# Shaping an antibody against an Ivy lysozyme inhibitor

A surface of acidic loops, exposed backbone and small nonpolar patches poses a chemical problem: a binder must replace the water around polar groups while fitting closely against their nonpolar neighbours. Here that surface belonged to an Ivy family c-type lysozyme inhibitor from Enterobacteriaceae, and the binder was an antibody Fv.

Target: KEYLVGNLCKPHDCGNNFLIVAFSADKSQAWGVRVEVGDRPEAVDHPKKYAKYQWLGKPDEDMKALLKQQFENNPDWK

Starting design: VH: QVQLVQSGAEVKKPGSSVKVSCKASGGFHGRVVVSWVRQAPGQGLEWMGRIIVNYGYTNYAQKFQGRVTITADKSTSTAYMELSSLRSEDTAVYYCARGGKGDNIYGNARRLHVWGQGTAVTVSS VL: DIQMTQSPSSLSASVGDRVTITCRASQSIDFRLSWYQQKPGKAPKLLIYASSYLQSGVPSRFSGSGSGTDFTLTITSLQPEDFATYYCQQSESSTWTFGQGTKVEIK

All structures and binding outcomes were computer predictions, not measurements. Each design was compared with the parent, the best design up to that point. Binder residues are marked VH or VL, and unmarked residues belong to the target. Numbering is sequential along each chain.

## VH Y55D, I105D, R111K and VL E92V

VH Y55 hydrogen-bonded to the D39–P41 stretch, VH I105 lay against N7 and F18, and VL E92 paired with K78. VH R111 had no steady contact.

With these swaps, the design ranked far worse. No reliable pose emerged. Replacing packing side chains with carboxylates beside an acidic surface was a plausible cause.

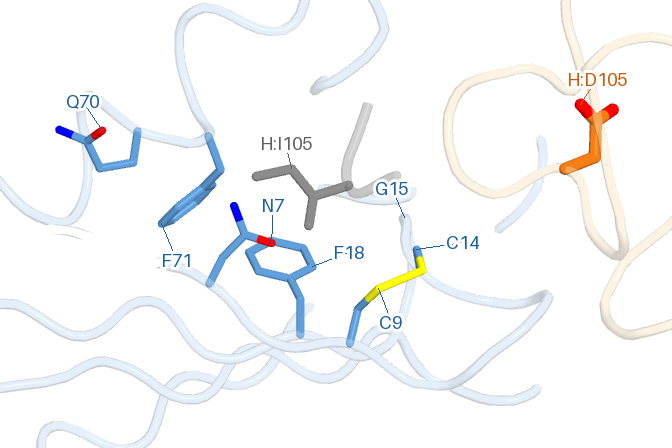
VH I105D, laid onto the parent's pose near N7 and F18, with the old side chain gray, the new one orange and target residues blue. The close-ups each come from a single predicted structure, whose polar contacts are dashed; the discussion ignores those that don't recur across predictions.

## VH H29Y, I105P, R110K and VL F31K

VH H29 touched H12, VH I105 met N7 and F18, and VL F31 covered P75. VH R110 hydrogen-bonded to the backbone of V44, D45 and D76.

The combination was expected to hurt. Packing largely survived, but VH K110 bonded only to the D45 backbone and sat near the positive K78, while VL R32 lost its salt bridge to D76. Lysine probably could not reproduce arginine's spread of hydrogen bonds.

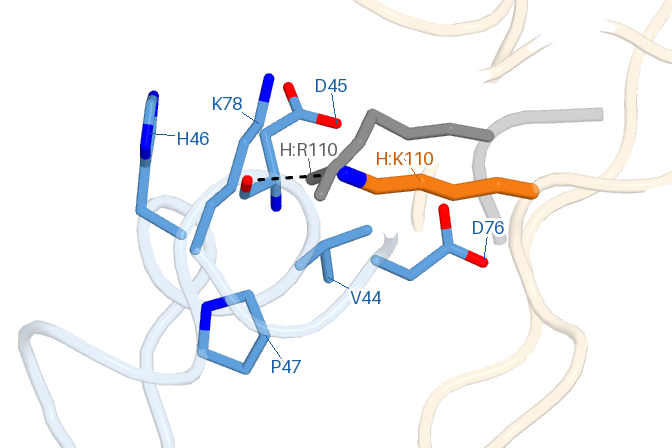
VH R110K beside V44, D45, D76 and K78.

## VH Y55D and VL R32H

VH Y55, in CDR-H2, rested along D39, R40 and P41. VL R32, in CDR-L1, formed a salt bridge with D76.

This pair ranked far worse than the parent. The model gave no dependable pose, but repulsion from D39 and loss of a positive partner for D76 could both have contributed.

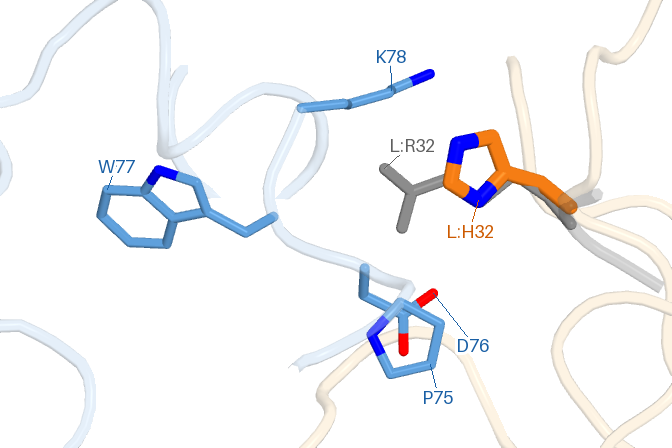
VL R32H near P75, D76 and K78.

## VH G102Y and D103E

In CDR-H3, VH G102 skimmed H12, D13 and C14, and VH D103 grazed C14.

Enlarging both was expected to hurt. Neither new side chain gained firm contact. VH G30 added a backbone bond to H12, but the VL R32 bridge to D76 disappeared, perhaps reflecting a shifted fit.

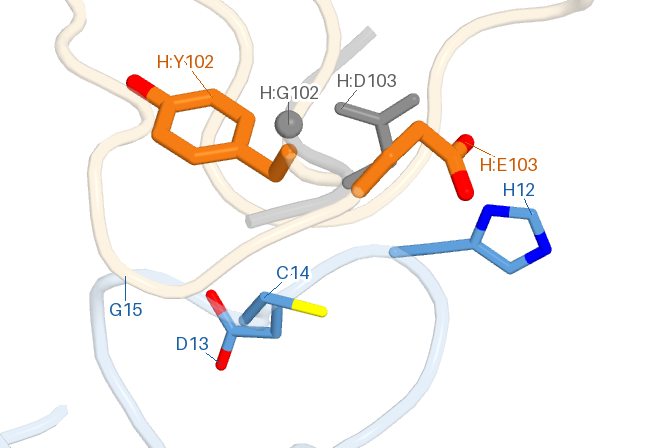
VH G102Y and D103E beside the H12–G15 loop.

## VH N54K and R111D

Neither VH N54, in CDR-H2, nor VH R111, in CDR-H3, touched the target steadily.

The design ranked better and became the parent, carrying both swaps forward. VH K54 formed a salt bridge with D39, a likely source of the gain. VH D111 made no steady contact but may have adjusted its loop: VH G102 gained a backbone bond to H12 and VH N108 met D76, while some contacts with G15, D45 and N74 lapsed.

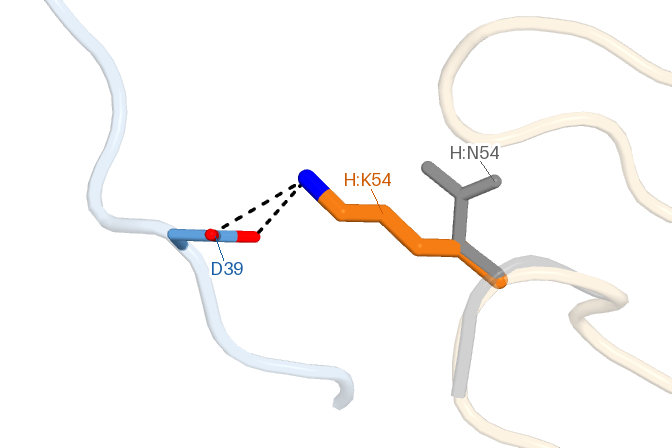
VH N54K beside D39.

## VH R31P, Y57R, G102S and N104S

VH R31 paired with D13 and bonded to the V37 and G38 backbone. VH Y57 lay on P41, VH G102 made backbone bonds with H12 and D13, and VH N104 brushed C14 and G15.

Together the swaps ranked far worse. VH R57 gained a bridge to E42 and VH S102 a backbone bond to C14, but VH P31 scarcely reached the target. Losing that arginine's network probably outweighed the additions.

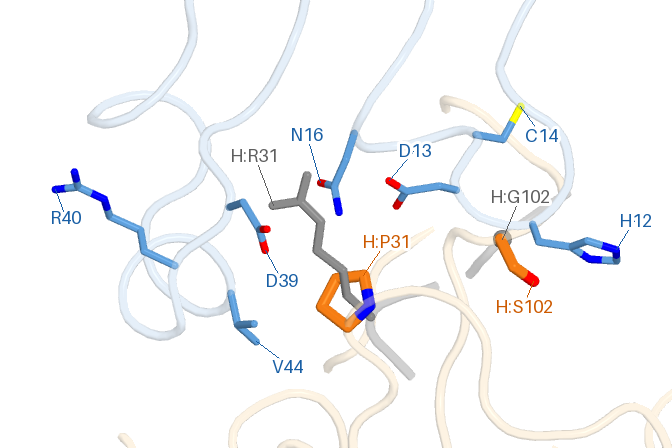
VH R31P and G102S near H12, D13, C14 and N16.

## VH H29Y and N104K

VH H29, in CDR-H1, leaned against H12, while VH N104 only skirted C14 and G15.

The ranking hardly moved, and the parent stayed. Each replacement kept its predecessor's contacts, suggesting that either ring could serve against H12.

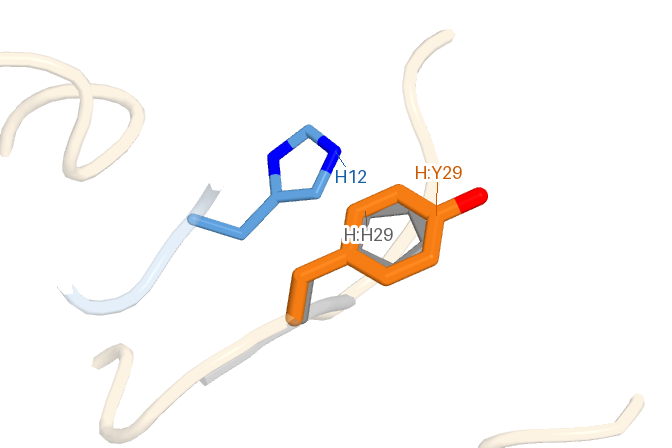
VH H29Y beside H12.

## VH Y106N and N108G

The backbone of VH Y106 hydrogen-bonded to N74, and VH N108 rested against D76.

This design ranked level with the parent and was not kept. Those contacts and the VH R110 bridge to D76 were lost, possibly offset by new packing of VH I105 against C14 and VH R110 against D45.

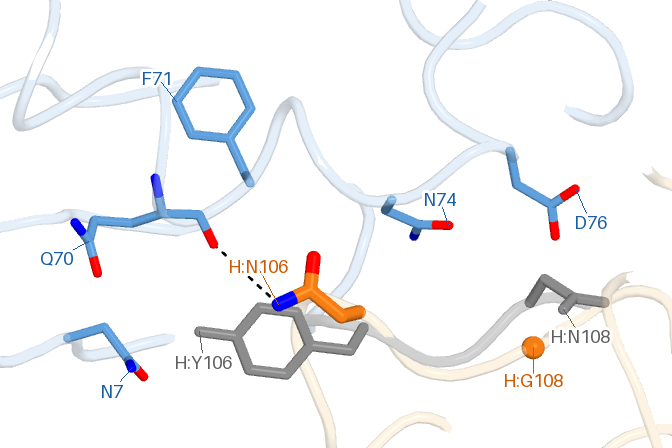
VH Y106N and N108G near Q70, N74 and D76.

## VH N104E and VL D30R

VH N104 lightly touched C14 and G15, whereas VL D30 formed a salt bridge with K78.

These swaps were expected to hurt. VH E104 gained a backbone bond to G15, but VL R30 retained little contact with K78. Reversing the charge opposite a lysine was the likelier cost.

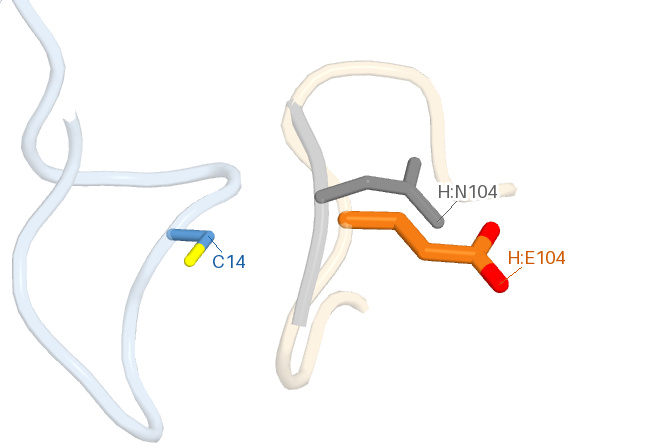
VH N104E beside C14.

## VH H29S and R110Y

VH H29 contacted H12. VH R110 linked the V44 backbone to the D76 carboxylate.

The result ranked far worse. VH S29 hydrogen-bonded to H12, and VH Y110 bonded to the V44 and D45 backbone, but the salt bridge was gone. Lost positive charge may have mattered, although that bridge had vanished harmlessly in the VH Y106N and N108G design.

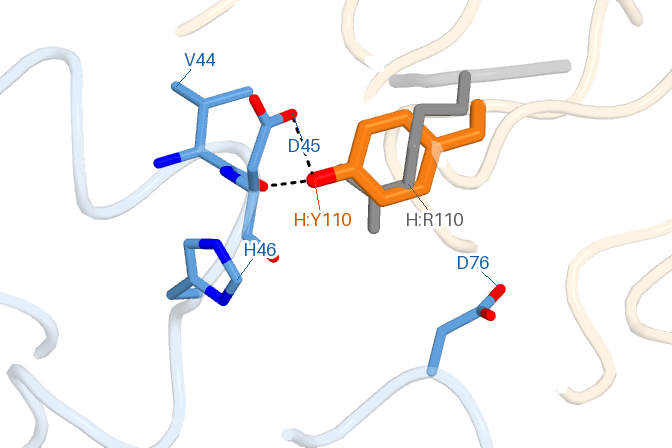
VH R110Y among V44, D45 and D76.

## VH Y55P and VL I29L

VH Y55 hydrogen-bonded to D39 and the R40 backbone while covering P41. VL I29 had no stable contact.

The pair was expected to hurt greatly. VH P55 kept only the P41 contact, and VL L29 merely grazed K78. Proline lacks tyrosine's aromatic face and hydroxyl, which probably explained the loss.

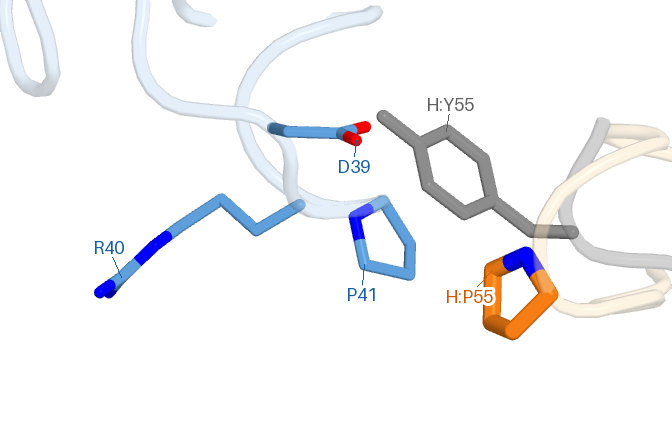
VH Y55P against D39, R40 and P41.

## VH G102D, G107K and VL A50I, Y53R

VH G102 bonded through its backbone to H12 and D13, and VH G107 had no steady partner. In CDR-L2, VL A50 just reached P75, while VL Y53 lay against it.

This design ranked better, and all four swaps passed into the new parent. VH D102 nestled against H12–C14 and hydrogen-bonded to the C14 and G15 backbone, despite the nearby negative D13. VL I50 covered P75 and D76, whereas VL R53 made only glancing contact and VH K107 nothing steady. Backbone recognition and fuller packing were plausible benefits, though neither was isolated.

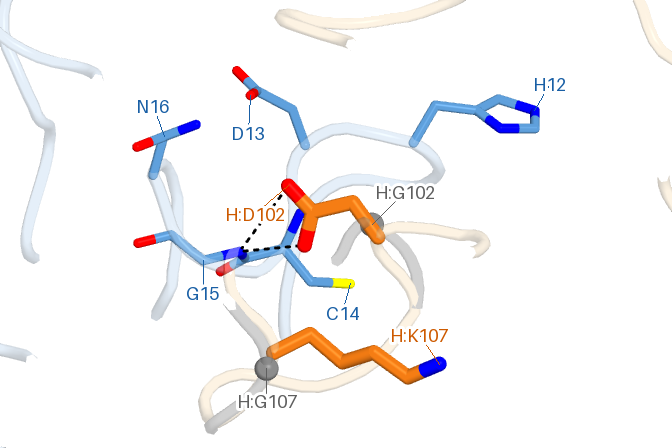
VH G102D and G107K with the H12–N16 loop.

## VH N104Q and VL R53N

Both residues were peripheral, VH N104 beside C14 and G15, and VL R53 beside N73–P75.

The outcome was essentially unchanged, so the parent remained. VH Q104 stayed marginal, VL N53 lost contact, and VH N108 gained a hydrogen bond to D76. Neither swapped side chain appeared important.

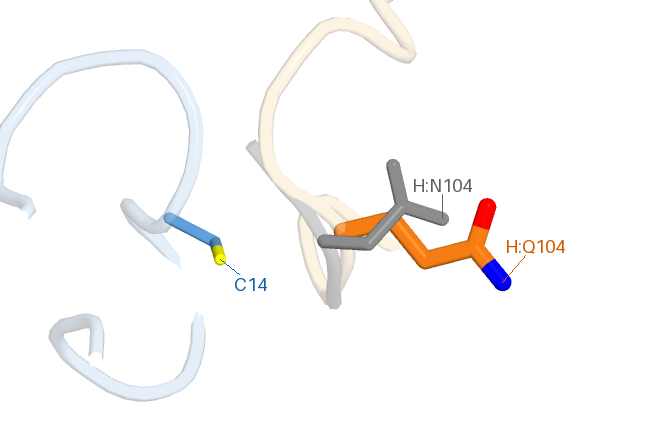
VH N104Q near C14.

## VH G30Q, I52R, Y55V and VL I50V

VH G30 grazed H12, VH I52 sat against P41 and V44, VH Y55 held D39–P41, and VL I50 covered P75 and D76.

The design ranked far worse. VH R52 gained a bridge to D39, but VH V55 hardly reached P41, VL V50 lost D76, and VH D102 shed some contacts. A new charge pair apparently could not replace the lost fit.

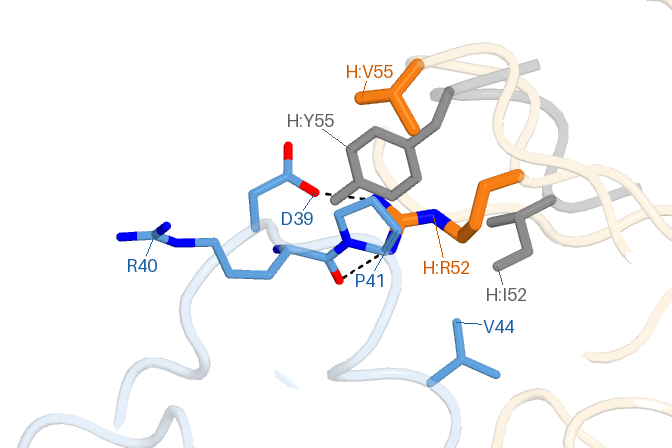
VH I52R and Y55V near D39, R40, P41 and V44.

## VH K54R and VL R53F

VH K54 paired with D39, while VL R53 brushed N73–P75.

The swaps ranked about even with the parent and were not retained. VH R54 preserved the bridge, suggesting that either positive side chain sufficed. VL F53 settled against P75 without evident benefit.

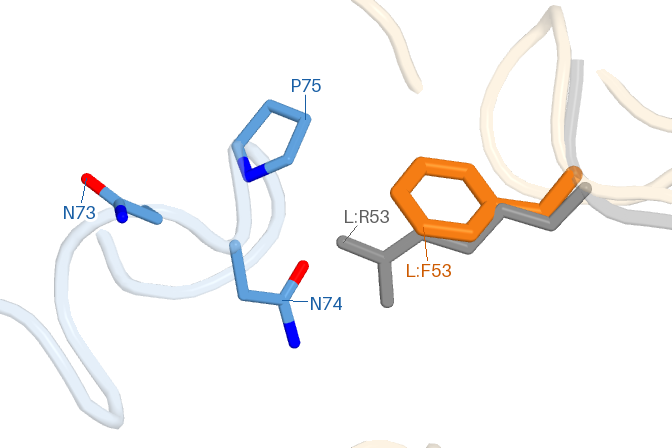
VL R53F beside N73, N74 and P75.

## VH R31N, N104K, I105P and R110K

VH R31 engaged D13, N16, V37 and G38, and VH R110 engaged V44 and D76. VH N104 skimmed C14 and G15, and VH I105 contacted N7 and F18.

This set was expected to hurt badly. VH N31 hydrogen-bonded to N16 but lost the D13 bridge and the backbone bonds, while VH K110 switched to D45. The other swapped positions kept their contacts, so the arginine losses were the likeliest cause.

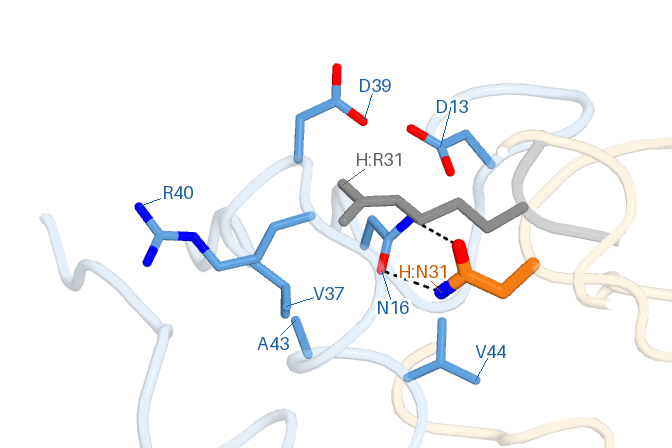
VH R31N near D13, N16, V37 and V44.

## The resulting design

The best design carried VH N54K, G102D, G107K and R111D with VL A50I and Y53R. It ranked far better than the start, with a confidently predicted interface.

Final design: VH: QVQLVQSGAEVKKPGSSVKVSCKASGGFHGRVVVSWVRQAPGQGLEWMGRIIVKYGYTNYAQKFQGRVTITADKSTSTAYMELSSLRSEDTAVYYCARGGKDDNIYKNARDLHVWGQGTAVTVSS VL: DIQMTQSPSSLSASVGDRVTITCRASQSIDFRLSWYQQKPGKAPKLLIYISSRLQSGVPSRFSGSGSGTDFTLTITSLQPEDFATYYCQQSESSTWTFGQGTKVEIK

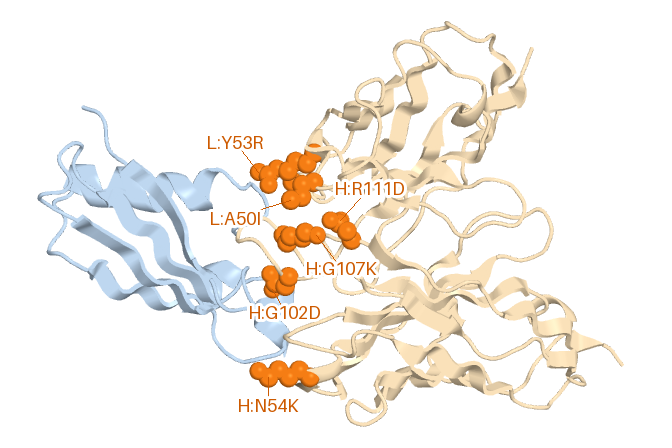
The final complex, with the target pale blue, the binder pale orange and changed side chains as orange spheres.

## What this target wants from a binder

The predictions favored side chains that engaged the target's acids and its backbone together: arginine at VH 31 for D13, arginine at VH 110 and VL 32 for D76, and tyrosine at VH 55 along D39–P41. Every design replacing one of these ranked lower, although always alongside other swaps.

Around them, the favored design placed positive residues at VH 50 and VH 54 opposite D45 and D39, acids at VL 30 and VL 92 opposite K78, and aspartate at VH 102 against the C14–G15 backbone. Nonpolar or aromatic side chains covered P41 (VH 52 and 57), F18 (VH 105) and P75 (VL 31 and 50). VH 104 and VL 53 tolerated several residues.

The predictions argued against shrinking VH 55, substituting lysine for arginine at VH 110, adding positive charge beside K78, or trading an established hydrogen-bond network for a new salt bridge.